Client: This site on a DUF111 family protein from Caldivirga mixes greasy helical side chains with charged and polar groups. How can a 66-residue minibinder cover the former while satisfying the latter?

Target: MDLDYGGLGRQIDSMIRLSVLRNLEDLESSVEGVVEIIAEALNVERPRVIATVNEVNECGRFDAGLCSTVMGLYVVNNPTIIINYRANLTTLLHLLAHHLQALEVGRNRYVQVRDAEELRLPWDVRPLEVNATVRSIRLAKGIPQRVFKVWNEEVRPVSKRIEEAVNRVRALMVHLSKGVESAMANNWTY

Starting binder: MKKTYEVDFDAGTVTDAETKELVAFVDPDDNDDPYNPGDLVVIGDVSDAVILDIHRAVLEAKARLN

Folding the sequences together gives this model.
Amino acid sequence: MDLDYGGLGRQIDSMIRLSVLRNLEDLESSVEGVVEIIAEALNVERPRVIATVNEVNECGRFDAGLCSTVMGLYVVNNPTIIINYRANLTTLLHLLAHHLQALEVGRNRYVQVRDAEELRLPWDVRPLEVNATVRSIRLAKGIPQRVFKVWNEEVRPVSKRIEEAVNRVRALMVHLSKGVESAMANNWTY
Amino acid sequence: MKKTYEVDFDAGTVTDAETKELVAFVDPDDNDDPYNPGDLVVIGDVSDAVILDIHRAVLEAKARLN
């Protein structure tokens, strides 16, 4: 009686991926809670939050070939923060700094300036990004103390569970690839 | 003379290299984003230029770990 090891591996993979999706919902809810605390303290509109396992790339036209990965993206329409599960509080505060920039100068003006800077400058010298870096550091000093507690006690544990599940999927995919290679080698031994 | 900073990730500190004054706390996380210093808390009411110099020093020190 032949066991279907490929089928078992696919079933386990599906269960782990479903767990990742559930943990992403928890991450999204936890980060939304942090954003709500900060937005209330700043008396500003709360942006939406989308959590992802995907690397979020933000490449300007000038530096497209030098982009690596970034852990988040601020989308000005229906203002939304997209955040990778590995992002830290610094990433979140940087994206909130962009939200504040957009609120202060207006959405259309913010987009015009952002697009012009992305066309002409590397990320680390764009005035909007330099400003967001400074503001994120100043925000960290001025936000309610409980934000750090919520981040460490509610957000980070979920991020770690997602990371563990992602690593198990990667390890399983490597194992399945070796099993397929072995089966093909046995059939090909002619 | 341009200020330089010593970054000690084991202690979680950033100090002025000349005066040895503590200027920031840093907790480097385990992500490999080259634009993210980890959790950085700058001490005192300092200028934007000082904040950016500290931020750059931490990013440079993080890059040396990789």

Consultant: Each mutant carries swaps in the binder and is compared with the parent sequence, the best design so far. Structures and binding changes alike are computed, not measured.

Client: Is D33E/G38N a weaker or stronger partner?

Consultant: Far weaker in the prediction, with no reliable placement. Originally, loop residue D33 grazes target T69, V70 and M71, while G38's backbone hydrogen-bonds to target T90. That spot may need glycine's flexibility, but either swap could be responsible.

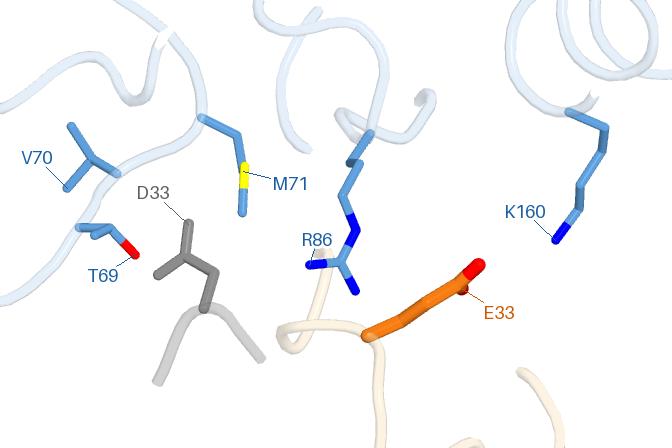
D33E overlaid on the parent pose near target T69, V70 and M71, with the old side chain gray, the new orange and target residues blue. The close-ups each come from a single predicted structure, whose polar contacts are dashed; the description keeps to bonds found in a majority of the models.

Client: What is the expected effect of D39N/I51Y?

Consultant: Expected to diminish binding sharply. Strand residue D39 only skims target N88 to T90, whereas helix residue I51 nestles against target V134, I137 and R138. The mutant docks uncertainly; tyrosine may be too bulky, though its effect isn't isolated.

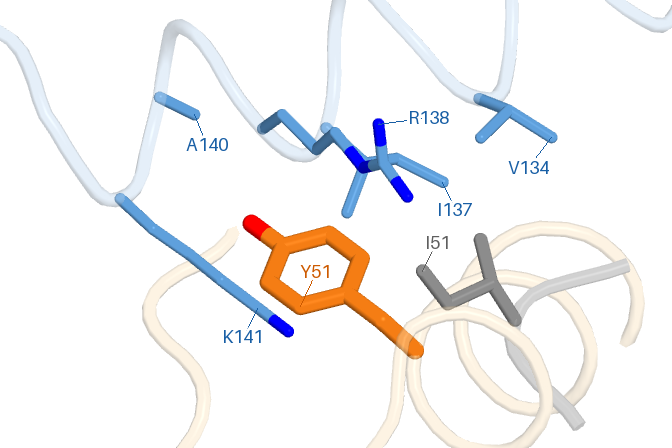
I51Y beside target V134, I137 and R138.

Client: Stronger or weaker for L40V/D48Y?

Consultant: Much weaker, as modelled, without a dependable pose. Strand residue L40 brushes target T90 and I137; helix residue D48 lies against target V134 and salt-bridges R138. Losing that charge pair is one possible cause.

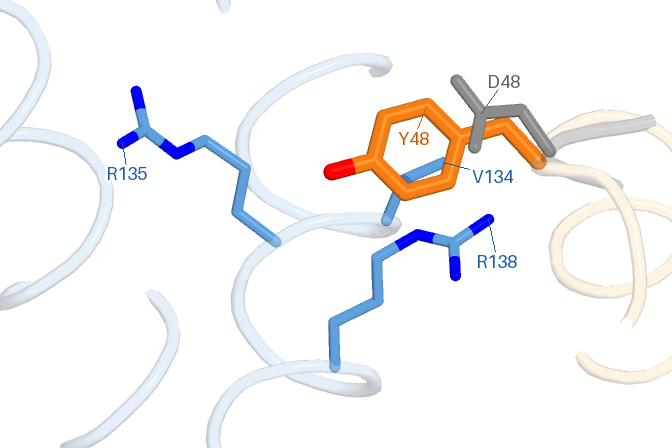
D48Y overlaid on the parent pose near target V134 and R138.

Client: Does I51V gain or lose affinity?

Consultant: It is predicted to lose some. Valine keeps target I137 but no longer reaches V134 or R138, and binder P37 leaves target T90. Isoleucine's extra carbon seems to fill useful space.

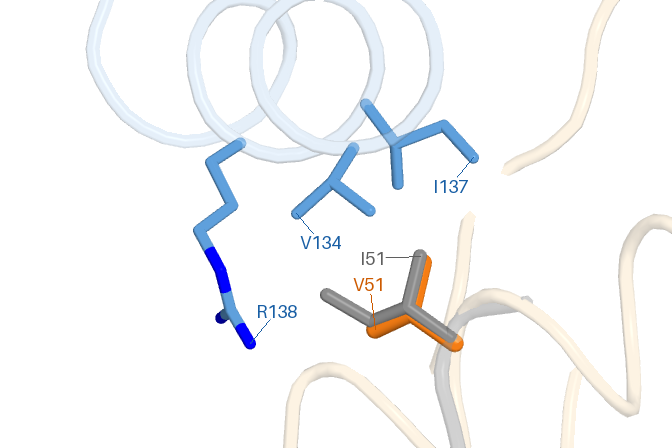
I51V beside target V134, I137 and R138.

Client: Is L40A/I51V a weaker or stronger partner?

Consultant: Far weaker, the model suggests, with no trustworthy placement. Since I51V alone costs less, trimming L40 apparently adds damage. Leucine hardly meets the target, so it may support the binder's fold.

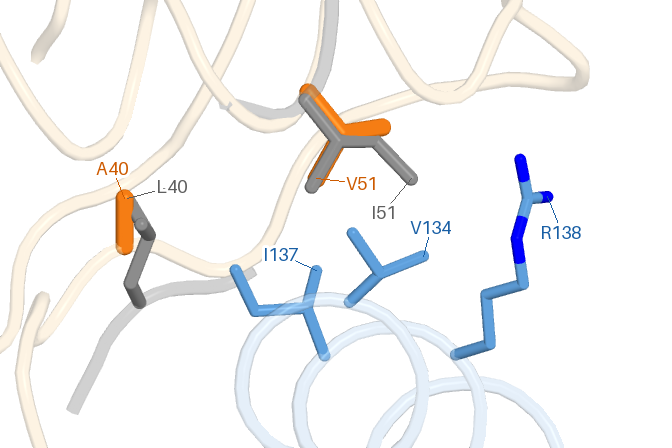
L40A/I51V overlaid on the parent pose near target V134, I137 and R138.

Client: What should I expect from L52K?

Consultant: Greatly diminished predicted binding. Helix residue L52 covers target V130 and V134, and with lysine the docking becomes uncertain. Those valines probably offer a charge no compensation for shedding water.

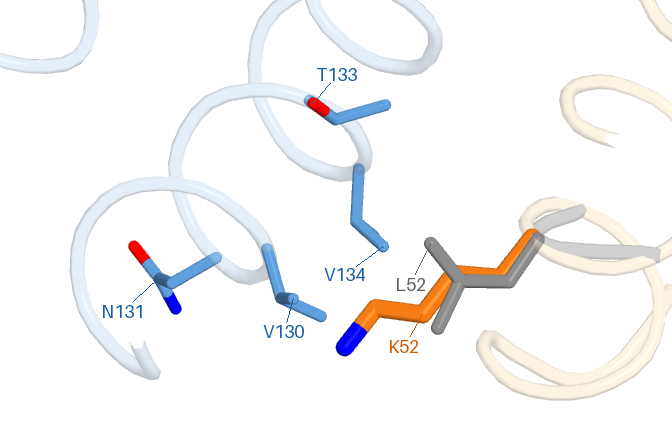
L52K overlaid on the parent pose near target V130 and V134.

Client: Pick the word for L52D: stronger or weaker?

Consultant: Weaker, by a wide computed margin, again without a settled pose. Both charges fare badly where leucine meets the target valines, suggesting a need for nonpolar surface.

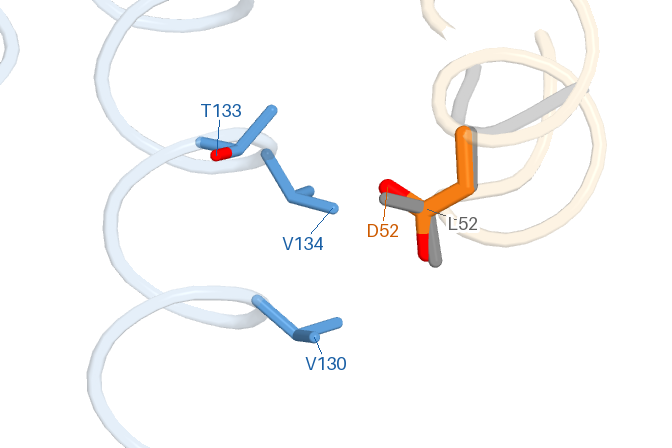
L52D overlaid on the parent pose near target V130, T133 and V134.

Client: Is Y35R likely to gain or lose affinity?

Consultant: Predicted to gain, so it becomes the parent sequence. Both side chains lean from the binder's loop onto target W123, so the contacts don't explain the gain. Attraction between a cation and the aromatic ring is one possibility.

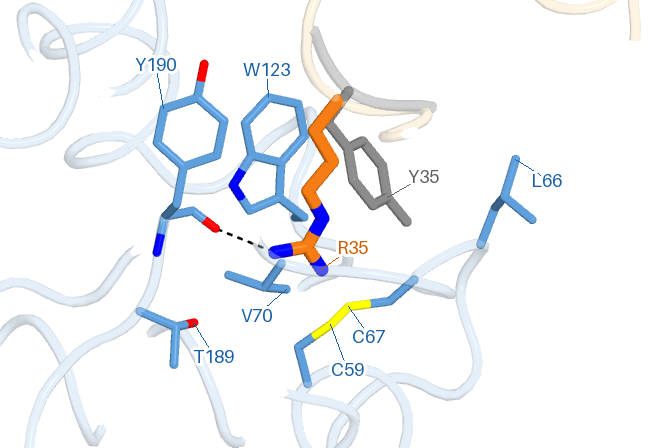
Y35R near target V70 and W123.

Client: Does D32P/V41I make a weaker or stronger partner?

Consultant: Stronger, the model indicates, and both swaps carry forward. Position 32 trades a salt bridge with target R86 for packing against M71 and R86. Strand position 41, previously without steady contact, reaches target A140 and F148, though binder L52 loses target T133. Loop stiffening or added nonpolar burial could each contribute.

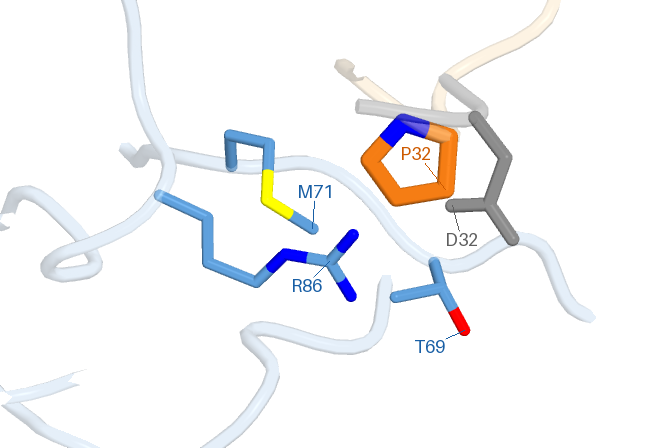
D32P beside target T69, M71 and R86.

Client: What is the expected effect of I43L?

Consultant: Essentially none is expected, so I43 stays. Either isomer merely grazes target K141, which may explain the indifference, although binder D29 loses its packing against target N88.

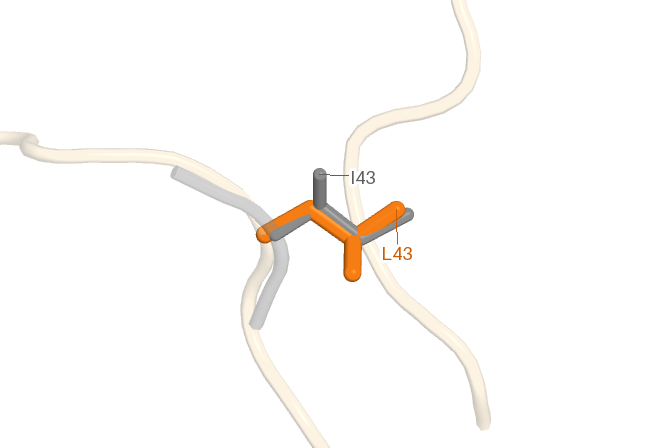
I43L, with no target residue near enough to draw.

Client: Stronger or weaker for H55A?

Consultant: Weaker, as computed. The helix histidine rests on target T133 and I137, which alanine scarcely reaches. Elsewhere, hydrogen bonds rearrange and binder L52 loses target V134. The ring probably supplies useful coverage.

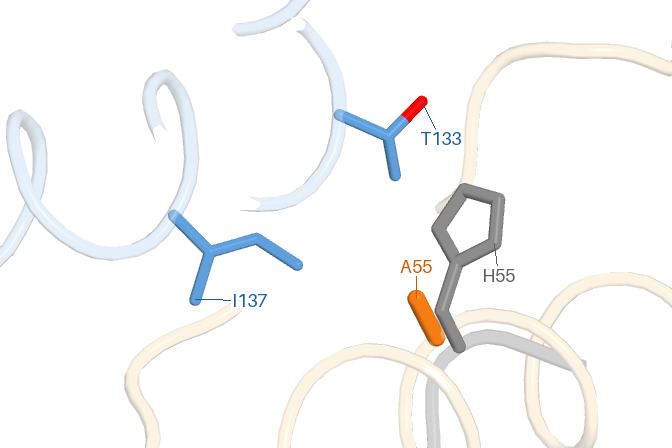
H55A beside target T133 and I137.

Client: Does R35K/N36Q gain or lose affinity?

Consultant: A loss is predicted. In the current parent sequence, R35 salt-bridges target E58, hydrogen-bonds to S68 and touches W123; lysine drops the S68 bond. Glutamine forfeits N36's hydrogen bonds to target N88 and T91, and packs against T91 and H94 instead of T90. Polar geometry may matter at either position.

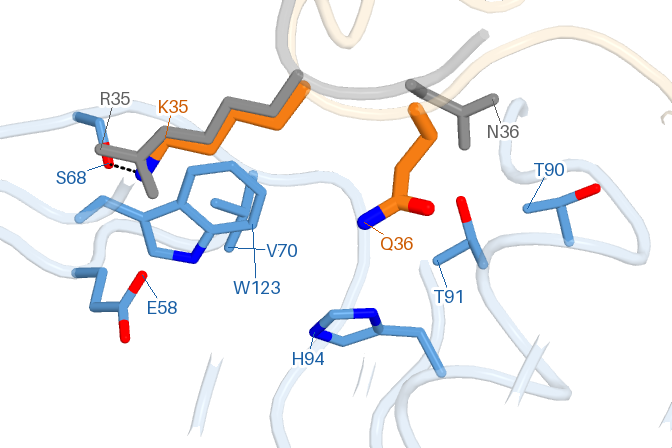
R35K/N36Q near target E58, S68, T91, H94 and W123.

Client: Is N31M a weaker or stronger partner?

Consultant: Apparently neither in the model, so N31 stays. Methionine turns glancing loop contacts into packing against target M71 and A87. However, binder D29's packing with target N88 and binder D30's backbone bond to target R86 disappear, perhaps cancelling the benefit.

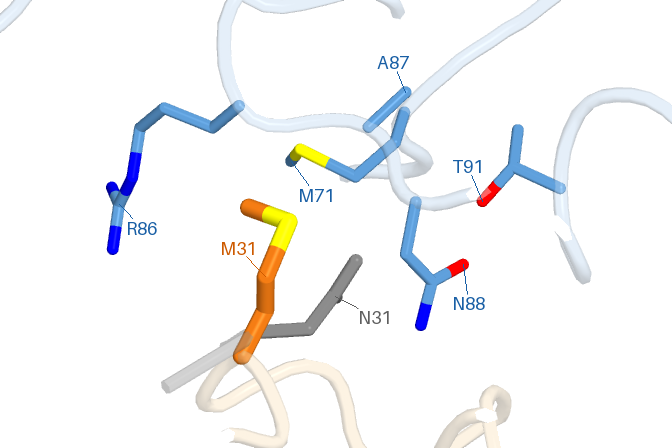
N31M near target M71, R86 and A87.

Client: What effect should L40I/D48M have?

Consultant: It is expected to diminish binding severely, leaving no convincing pose. In the parent sequence, L40 now rests on target I137, and D48 still pairs with target R138. Methionine cannot form that salt bridge, but branching at position 40 could also hurt.

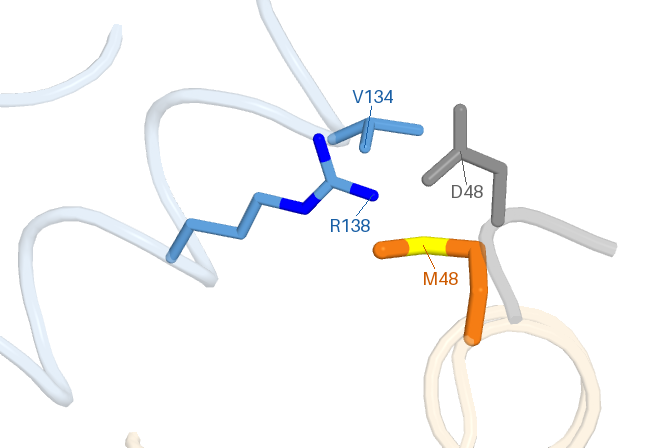
D48M beside target V134 and R138.

Client: Which word fits D29A, stronger or weaker?

Consultant: Stronger, by a large predicted margin, and it joins the parent sequence. Alanine gives up a hydrogen bond and packing with target N88. Meanwhile, binder N31 settles against target M71 and R86, and binder D33 against target V70, while binder P32, R35 and N36 shed some contact. Removing the aspartate may let the loop seat better overall.

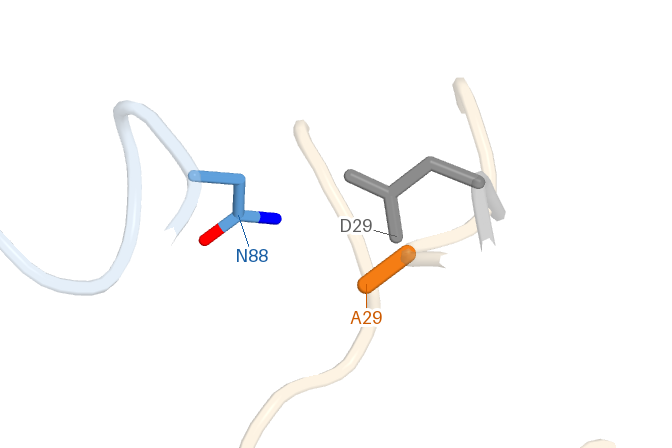
D29A beside target N88.

Client: Is D33Y likely to gain or lose affinity?

Consultant: Predicted to lose a great deal. Tyrosine keeps packing against target V70 and M71 and adds T69, but sacrifices aspartate's hydrogen bond to the M71 backbone. Binder P32 also leaves M71, and binder V42 loses its backbone bond to target K141. The ring may displace the loop.

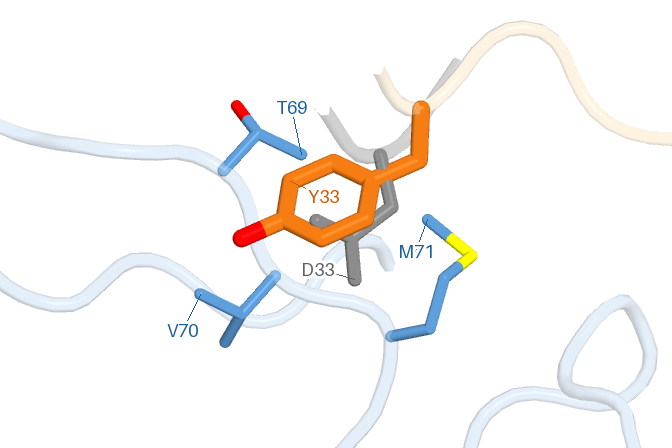
D33Y beside target T69, V70 and M71.

Client: Is N31E/R35F a weaker or stronger partner?

Consultant: Far weaker, by prediction. Glutamate loses N31's packing against target M71 and R86 and its bond to the R86 backbone. Phenylalanine touches target F62 and W123 but cannot salt-bridge E58. Either polar loss could matter.

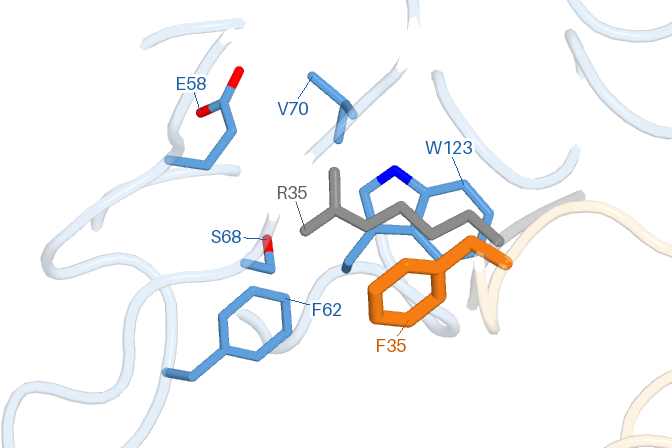
R35F near target E58, F62 and W123.

Client: Which design comes out best overall?

Consultant: D29A/D32P/Y35R/V41I, predicted to bind far better than the start, with a confidently modelled interface.

Its sequence: MKKTYEVDFDAGTVTDAETKELVAFVDPADNPDPRNPGDLIVIGDVSDAVILDIHRAVLEAKARLN

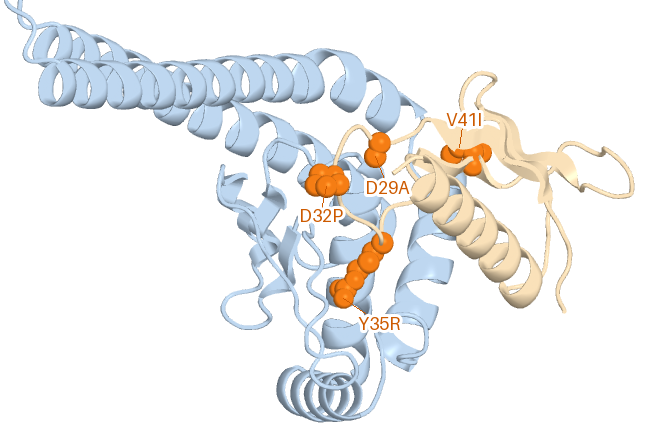
The final complex, target pale blue and binder pale orange, with side chains that differ from the start as orange spheres.

Client: So what does this target want from a binder?

Consultant: Along the target helix from V130 to R138, the predictions favor close-fitting cover: isoleucine at binder position 51, nonpolar leucine at 52 and histidine at 55. Binder D48 pairs with target R138 and seems worth keeping, as does L40, though neither is changed alone. Binder I41 reaches target A140 and F148, while nearby backbone groups bond to target K141.

Across the binder's loop, they favor specific polar partners: N31 and D33 for the target backbone, R35 for target E58 and W123, and N36, G38 and neighboring D39 for target N88 to T91. Small alanine suits position 29, and proline at 32 is favored together with I41.

They argue against charge at 52, smaller side chains at 51 or 55, and trading the loop's hydrogen bond at 33 for aromatic bulk.